# Reviewing a nanobody against a Paraburkholderia antitoxin domain

The surface this nanobody covers is largely helical, with aromatic and aliphatic patches lying among charged side chains and bordered by loops. It belongs to the target, an antitoxin Xre/MbcA/ParS-like toxin-binding domain-containing protein from Paraburkholderia. All structures and outcomes here come from computation, and none from measurement.

Target sequence: MESDRDESRRVSINFRDELLAKDWPDAKRVAESAGIQPGSNPDQYLGHLRSSGAMLGVWSAPERAYRYPDFQFNSYGALRTEVSDLLKLLPSDEEDRGGWRRVFWLYSPHALLNGETPAHVFVIEPQRVLDAARREFGEPNECW

Starting nanobody: EVQLVESGGGLVQAGGSLRLSCVASGISVSLSFLAWYRQPPGNERDWVATIFGGYIYYADSVKGRFTVSRDNAKNTLYLQMNSLEPEDTATYYCWDFFTDIWGQGTLVTVSS

Co-folded model of the target and the binder:
């Protein structure tokens, strides 16, 4: 029986699967689009960017690899300068689940953005997203 | 350590109101996929409402009577229950999708 008992789990799994179906680039595609010759390993290079707060990746368990949400890149494949500012404003949780908490925030609609998603607005008017994040979270807080 | 702690349950007459709280620690309610569930006496746990980002969904049985909200400064999820009916009698739980952690629950009893 499709029951209300499992509705939240079903909704969350469907949402994650829809996002993964967007076919966001892996580390190799990001490096190629940016014209970066791999030194030792594209995954290692982008891993550094993730750990320094310069880039957001999500862990794809089926692929055992990170995928990089597309809102971060301009039409030339370069990282938008505002990405690090945004990531500083979003809380770091001890249970971030490979970036998924932040991605769920970015790709769901928000009242402070008139019902649009932060990811969509960020591409067009990144300062509106930064302002919304500041109002929602205030100054960046330590992970709880 | 991630914890969810519900409170605000109690005895209320039919037609009355209660507000339940779920205080989170170890996660941010604003970055969380959270839900309220309830378990009526002798029955299985049923979904009540879900909130993540700007998405809010309600079970048909509570739509229009219950409202979910968050207070980011207090890291707390709320369930405002109005027009309570005896069939709303249950232990109410909050739940986080990403950790699959449940609170211990808070009992709501609605009497005629």
């Amino acid at each position: 029986m499709e029951s209300d008992r499992d509705e939240s789990r079903r909704v969350s799994i469907n949402f994650r699967d829809e996002l993964l179906a967007k076919d966001w680039p892996d580390a190799k595609r990001v490096a190629e689009s940016a014209g970066i010759q791999p030194g030792s390993n594209p995954d290692q290079y982008l891993g550094h960017l993730r750990s320094s707060g310069a880039m957001l990746g999500v862990w794809s368990a089926p692929e055992r690899a990170y995928r990089y949400p597309d809102f971060q890149f301009n039409s030339y494949g370069a990282l938008r300068t505002e990405v690090s500012d945004l990531l500083k404003l979003l809380p770091s949780d001890e249970e971030d689940r490979g970036g998924w908490r932040r991605v769920f925030w970015l790709y769901s609609p928000h009242a402070l953005l008139n019902g649009e998603t932060p990811a969509h607005v960020f591409v067009i008017e990144p300062q509106r997203v930064l302002d919304a994040a500041r109002r929602e979270f205030g100054e960046p807080n330590e992970c709880w | 350590e991630v914890q969810l702690v519900e409170s605000g349950g109690g005895l209320v007459q039919a037609g009355g109101s209660l507000r339940l709280s779920c205080v989170a620690s170890g996660i941010s309610v604003s970055l969380s996929f959270l839900a309220w569930y309830r378990q009526p006496p002798g029955n299985e746990r049923d979904w009540v409402a879900t909130i993540f980002g700007g998405y809010i969904y309600y079970a048909d049985s509570v739509k229009g009577r219950f409202t979910v909200s968050r207070d980011n400064a207090k890291n707390t999820l709320y369930l405002q229950m109005n027009s309570l009916e005896p069939e709303d009698t249950a232990t109410y739980y909050c739940w986080d999708f990403f950790t699959d952690i449940w609170g211990q629950g808070t009992l709501v009893t609605v009497s005629s």

Numbering runs sequentially along each chain and follows no antibody scheme. Swaps are always in the binder. Each variant is compared with the reference, the best design so far.

## 1. Tyr57→Ser/Asp96→Ser

The model says Tyr57→Ser/Asp96→Ser weakens the interface. In the starting design, Tyr57 in CDR2 only grazes target Val11, while Asp96 in CDR3 forms a salt bridge with target Arg101. The variant cannot be placed reliably. Losing the charge pair is a plausible cause, but the swaps are not tested separately.

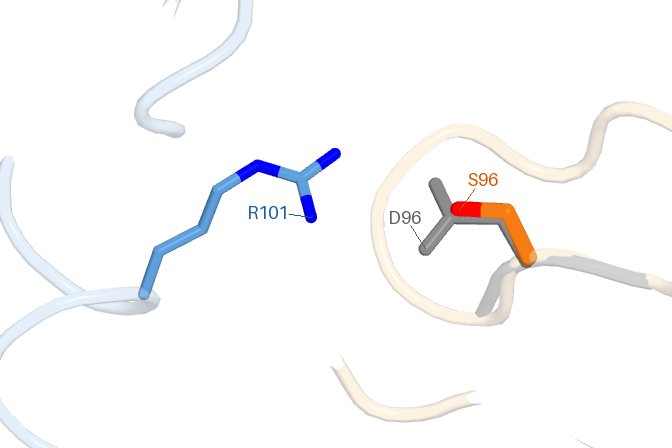
Asp96→Ser beside target Arg101, with the variant laid onto the earlier pose, the old side chain gray, the new one orange and target residues blue. Dashes in these pictures mark polar contacts in a single prediction; the text counts only contacts that most of the models share.

## 2. Gly53→Val

Gly53→Val renders the binder less potent in the prediction. This CDR2 glycine lies in faint contact with target Ser108 and Pro109, and valine leaves the pose uncertain. A branched side chain may crowd the target loop or resist a backbone shape that glycine adopts easily.

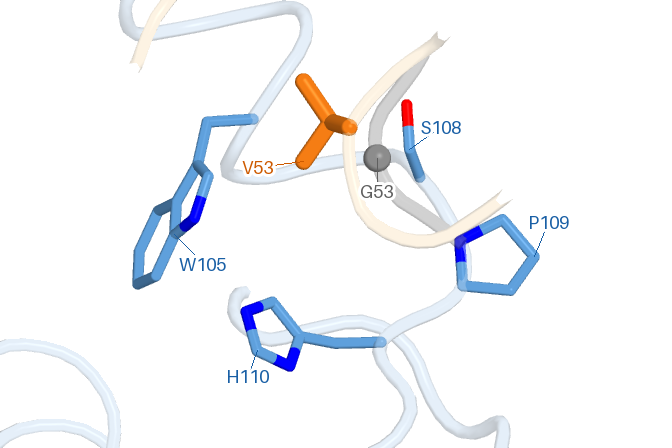
Gly53→Val near target Trp105, Ser108, Pro109 and His110.

## 3. Tyr55→Arg

Should Tyr55→Arg be made, recognition of the target is expected to deteriorate. The CDR2 tyrosine rests against target Ser108 and Pro109, and no dependable pose emerges with arginine. Aromatic rings suit proline well, so this reference may rely on that pairing.

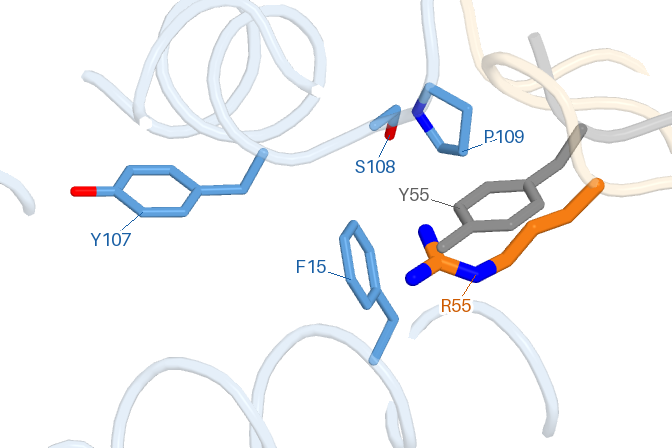
Tyr55→Arg with target Phe15, Tyr107, Ser108 and Pro109.

## 4. Leu31→Val/Phe33→Ser

The predicted effect of Leu31→Val/Phe33→Ser on binding is strongly positive, and this variant becomes the reference. Both positions are in CDR1. Val31 keeps leucine's contacts with target Pro91, Arg101, Trp105 and Phe137. Where Phe33 spread across target Ser8, Val11, Ser12 and Phe104, Ser33 hydrogen-bonds to Ser12 and still meets Phe104.

Elsewhere, binder Trp47 gains contact with target Ser8, and Tyr57 with Val11. Binder Glu44 and Asp46 lose their hold on target Arg5, as does Val2 on Glu95. A small polar residue at 33 may let the surfaces settle together, although neither swap can be credited alone.

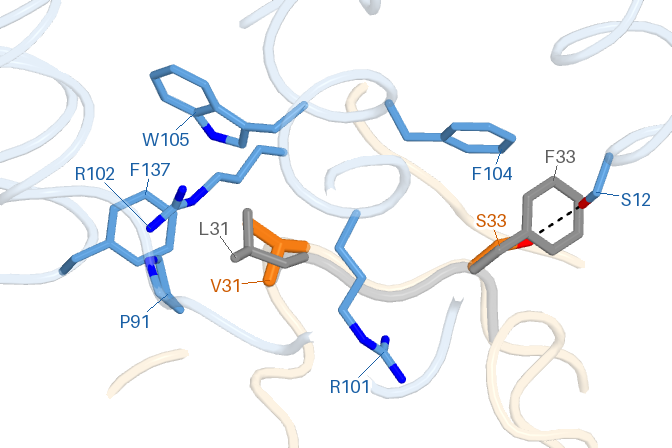
Leu31→Val/Phe33→Ser among target Ser12, Pro91, Arg101, Phe104, Trp105 and Phe137.

## 5. Gly53→Leu/Thr99→Glu

The model says Gly53→Leu/Thr99→Glu greatly weakens the interface. Leucine adds bulk beside target Ser108 and Pro109, where valine was unfavorable. In CDR3, Thr99 lies against target Glu95, so glutamate could bring like charges together. Either might explain why the variant finds no settled pose.

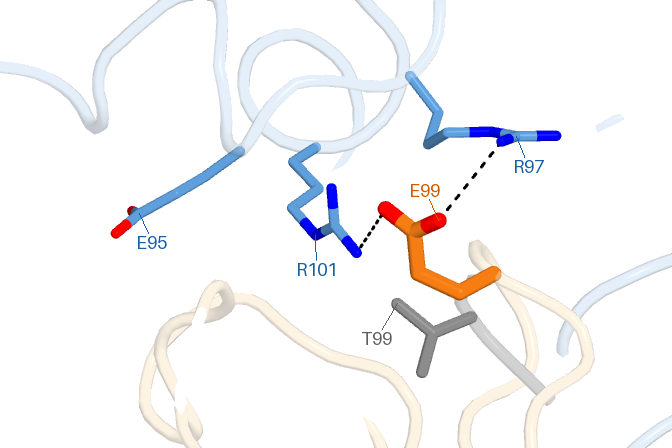
Thr99→Glu near target Glu95, Arg97 and Arg101.

## 6. Ser33→Lys/Asp96→Ser

Ser33→Lys/Asp96→Ser renders the binder much less potent, according to the model, and its placement is unresolved. Lysine puts a long, charged chain where serine bonded to target Ser12, while Ser96 cannot form the salt bridge to Arg101. Both variants lacking Asp96 fare badly, but each carries another swap.

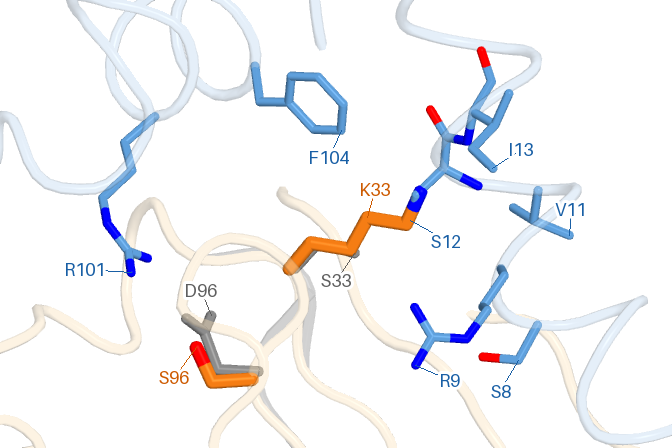
Ser33→Lys/Asp96→Ser laid onto the earlier pose, with target Ser8, Ser12, Arg101 and Phe104.

## 7. Ile27→Gln

Should Ile27→Gln be made, predicted recognition deteriorates sharply. Ile27 in CDR1 leans on target Arg101, and the glutamine variant has no trustworthy pose. Arginine has a hydrocarbon stem as well as a charged tip, and isoleucine probably covers that stem better than an amide can. It may also support the shape of CDR1.

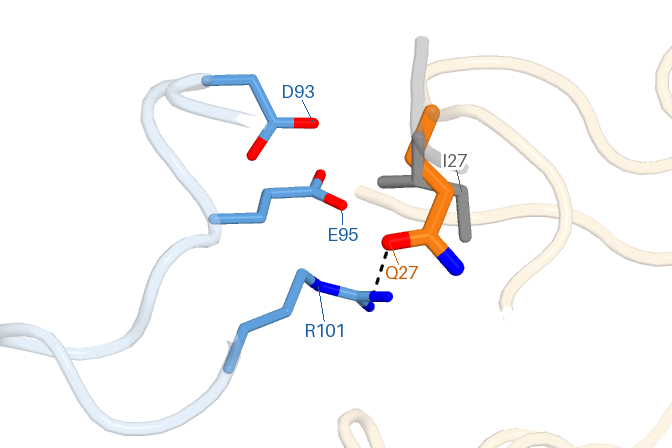
Ile27→Gln beside target Asp93, Glu95 and Arg101.

## 8. Ala35→Ser/Phe97→Leu

The computed effect of Ala35→Ser/Phe97→Leu on binding is negative. Ala35 in CDR1 brushes target Ser8, whereas serine makes no consistent contact. Leu97 in CDR3 keeps phenylalanine's contacts with target Ser12 and Ile13 and adds Phe104. Binder Phe52 gains contact with Ser12, but Thr50 loses its hydrogen bond to Ser8. That bond or the missing ring could account for the decline.

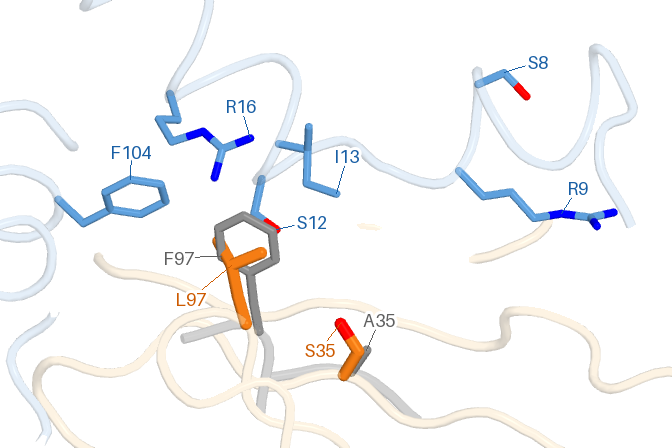
Ala35→Ser/Phe97→Leu with target Ser8, Ser12, Ile13 and Phe104.

## 9. Phe97→Ser

The model says Phe97→Ser severely weakens the interface. The ring covers target Ser12 and Ile13, and with serine the complex cannot be modelled with confidence. This single swap suggests that the helix needs a substantial nonpolar partner here.

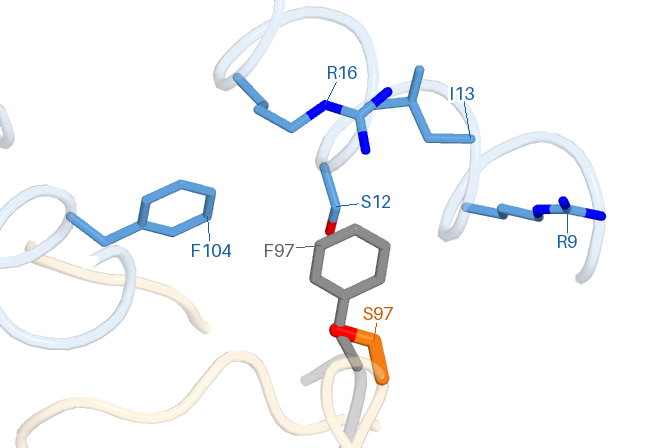
Phe97→Ser facing target Arg9, Ser12 and Ile13.

## 10. Thr99→Ser

Thr99→Ser renders the binder more potent in the prediction, and the reference now carries it. Threonine pressed against target Glu95, while serine only skims Arg97 and Arg101. Binder Val2, in the framework, regains its contact with Glu95. Dropping the methyl group may ease the fit, though the contacts explain the gain only partly.

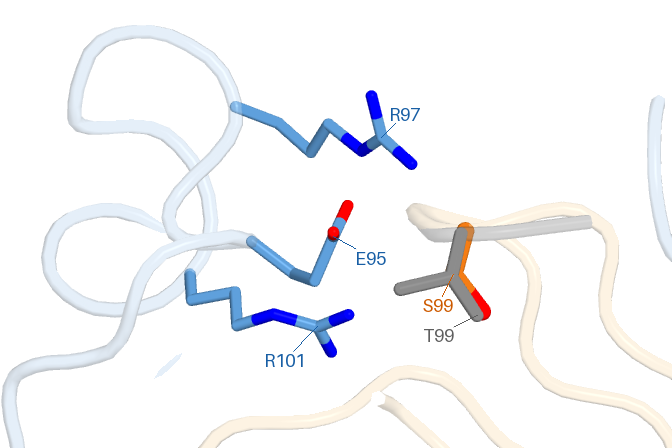
Thr99→Ser near target Glu95, Arg97 and Arg101.

## 11. Phe97→Leu

Should Phe97→Leu be made alone, recognition is predicted to deteriorate greatly. In this reference the ring spans target Arg9, Ser12 and Ile13, but leucine keeps only a slight touch on Ser12. Binder Phe52 gains contact with Ser12, and Trp47 loses target Glu7. Together with variants 8 and 9, this suggests that the ring's breadth matters as well as its hydrophobicity.

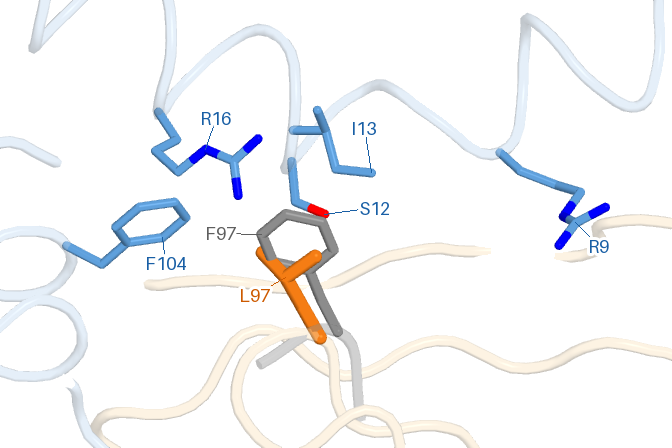
Phe97→Leu facing target Arg9, Ser12 and Ile13.

## 12. Tyr55→Arg

The predicted effect of Tyr55→Arg on binding is now about neutral, and the reference keeps tyrosine. Arginine preserves the ring's contacts with target Phe15, Ser108 and Pro109, and adds hydrogen bonds to Ser108 and the Tyr107 backbone. The same swap was unfavorable in variant 3, so tolerance here seems to depend on the rest of the interface.

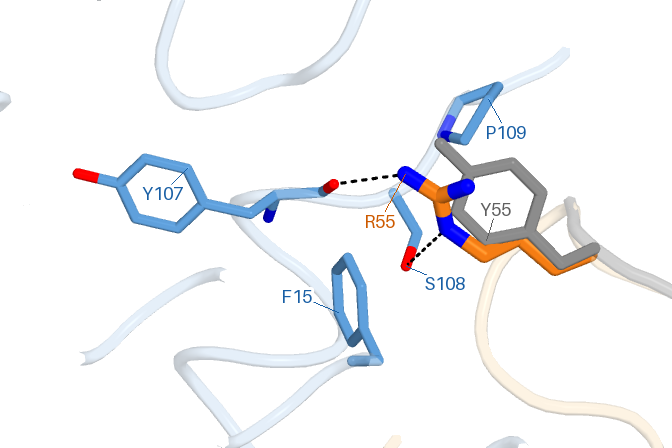
Tyr55→Arg with target Phe15, Tyr107, Ser108 and Pro109.

## 13. Ser30→Arg/Ser32→Gly

The model says Ser30→Arg/Ser32→Gly leaves the interface about as strong as before, so neither CDR1 swap is carried forward. Arg30 retains contact with target Phe137 but gives up serine's contact and hydrogen bond with Glu136, forming no salt bridge in return. Gly32 replaces serine's hydrogen bond to target Arg101 with one between the backbones. These serines appear replaceable, at least as a pair.

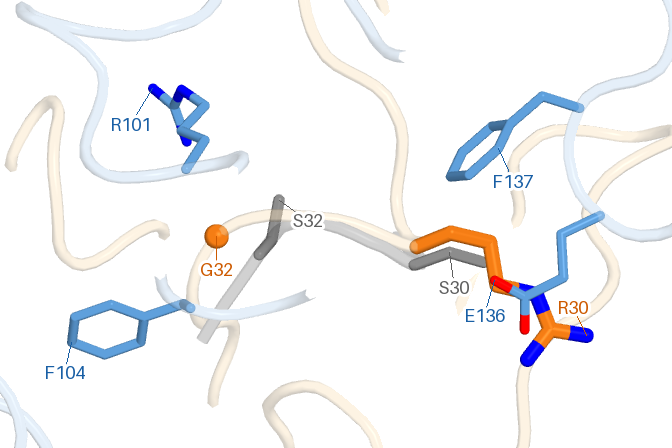
Ser30→Arg/Ser32→Gly with target Arg101, Phe104, Glu136 and Phe137.

## 14. Ser33→Thr/Phe98→Asp

Ser33→Thr/Phe98→Asp renders the binder far less potent in the model, with no credible pose. Phe98 in CDR3 nestles among target Arg97, Trp100, Arg101 and Phe104, its backbone hydrogen-bonding to Arg97. Despite the nearby arginines, aspartate is probably a poor substitute in such an aromatic site. Threonine's added methyl beside target Ser12 may also contribute.

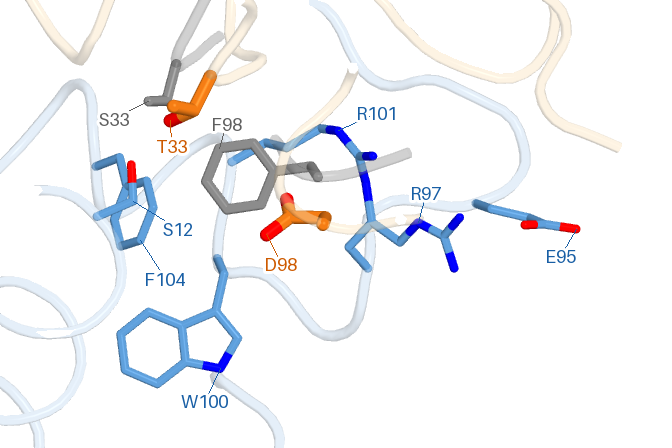
Ser33→Thr/Phe98→Asp among target Ser12, Arg97, Trp100, Arg101 and Phe104.

## 15. Val31→Leu/Phe52→Leu

Should Val31→Leu/Phe52→Leu be made, recognition is expected to improve, and both swaps are kept. The restored Leu31 holds valine's contacts and also reaches target Arg102. In CDR2, Leu52 keeps phenylalanine's contacts with target Phe15 and Phe104 and adds Val11 and Ser12.

Binder Gly54 trades its backbone hydrogen bond with target Pro109 for one to Ser108. Thr50 shifts its packing from target Val11 to Ser8, which Trp47 leaves. The leucines may fill their sites more closely, but their contributions cannot be separated.

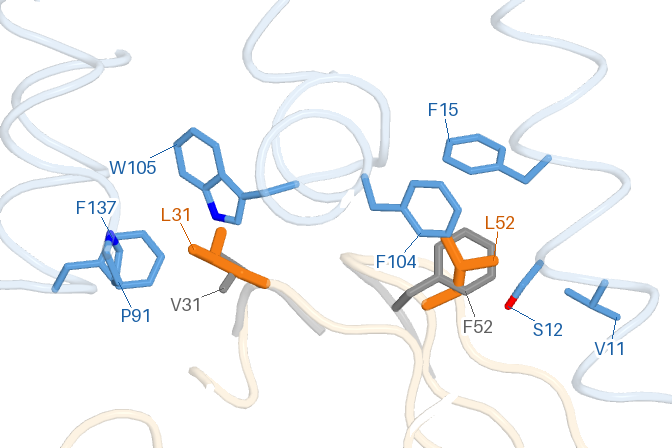
Val31→Leu/Phe52→Leu among target Val11, Ser12, Phe15, Phe104, Trp105 and Phe137.

## What this target wants

Variant 15 is the best design overall, with a confidently modelled interface and much better predicted binding than the start. Its net changes are Phe33→Ser/Phe52→Leu/Thr99→Ser.

Final nanobody: EVQLVESGGGLVQAGGSLRLSCVASGISVSLSSLAWYRQPPGNERDWVATILGGYIYYADSVKGRFTVSRDNAKNTLYLQMNSLEPEDTATYYCWDFFSDIWGQGTLVTVSS

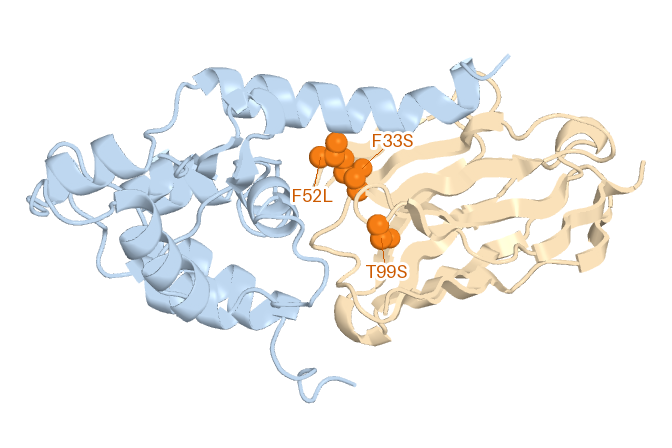
The final complex, with the target pale blue, the binder pale orange and side chains that differ from the start as orange spheres.

The predictions favor aromatic rings in CDR3: Phe97 across target Arg9, Ser12 and Ile13, and Phe98 against Trp100 and Phe104. They favor aliphatic side chains nearby, with Ile27 on target Arg101, Leu31 against Trp105 and Phe137, and Leu52 against Val11, Phe15 and Phe104. Binder Asp96 and Asp100 pair with target Arg101 and Arg9 respectively, although Asp96 is never changed alone and Asp100 is untested.

Small residues suit the remaining key positions: Ser33 bonding to target Ser12, Gly53 beside the Ser108–Pro109 loop, and Ser99 near Arg97. Binder positions 30, 32 and 55 show some latitude in the improved design. The predictions argue against shrinking Phe97, making position 27 polar or enlarging Gly53. With less certainty, because these come from paired swaps, they also disfavor removing the charge at 96, enlarging Ser33 or placing an acid at 98 or 99.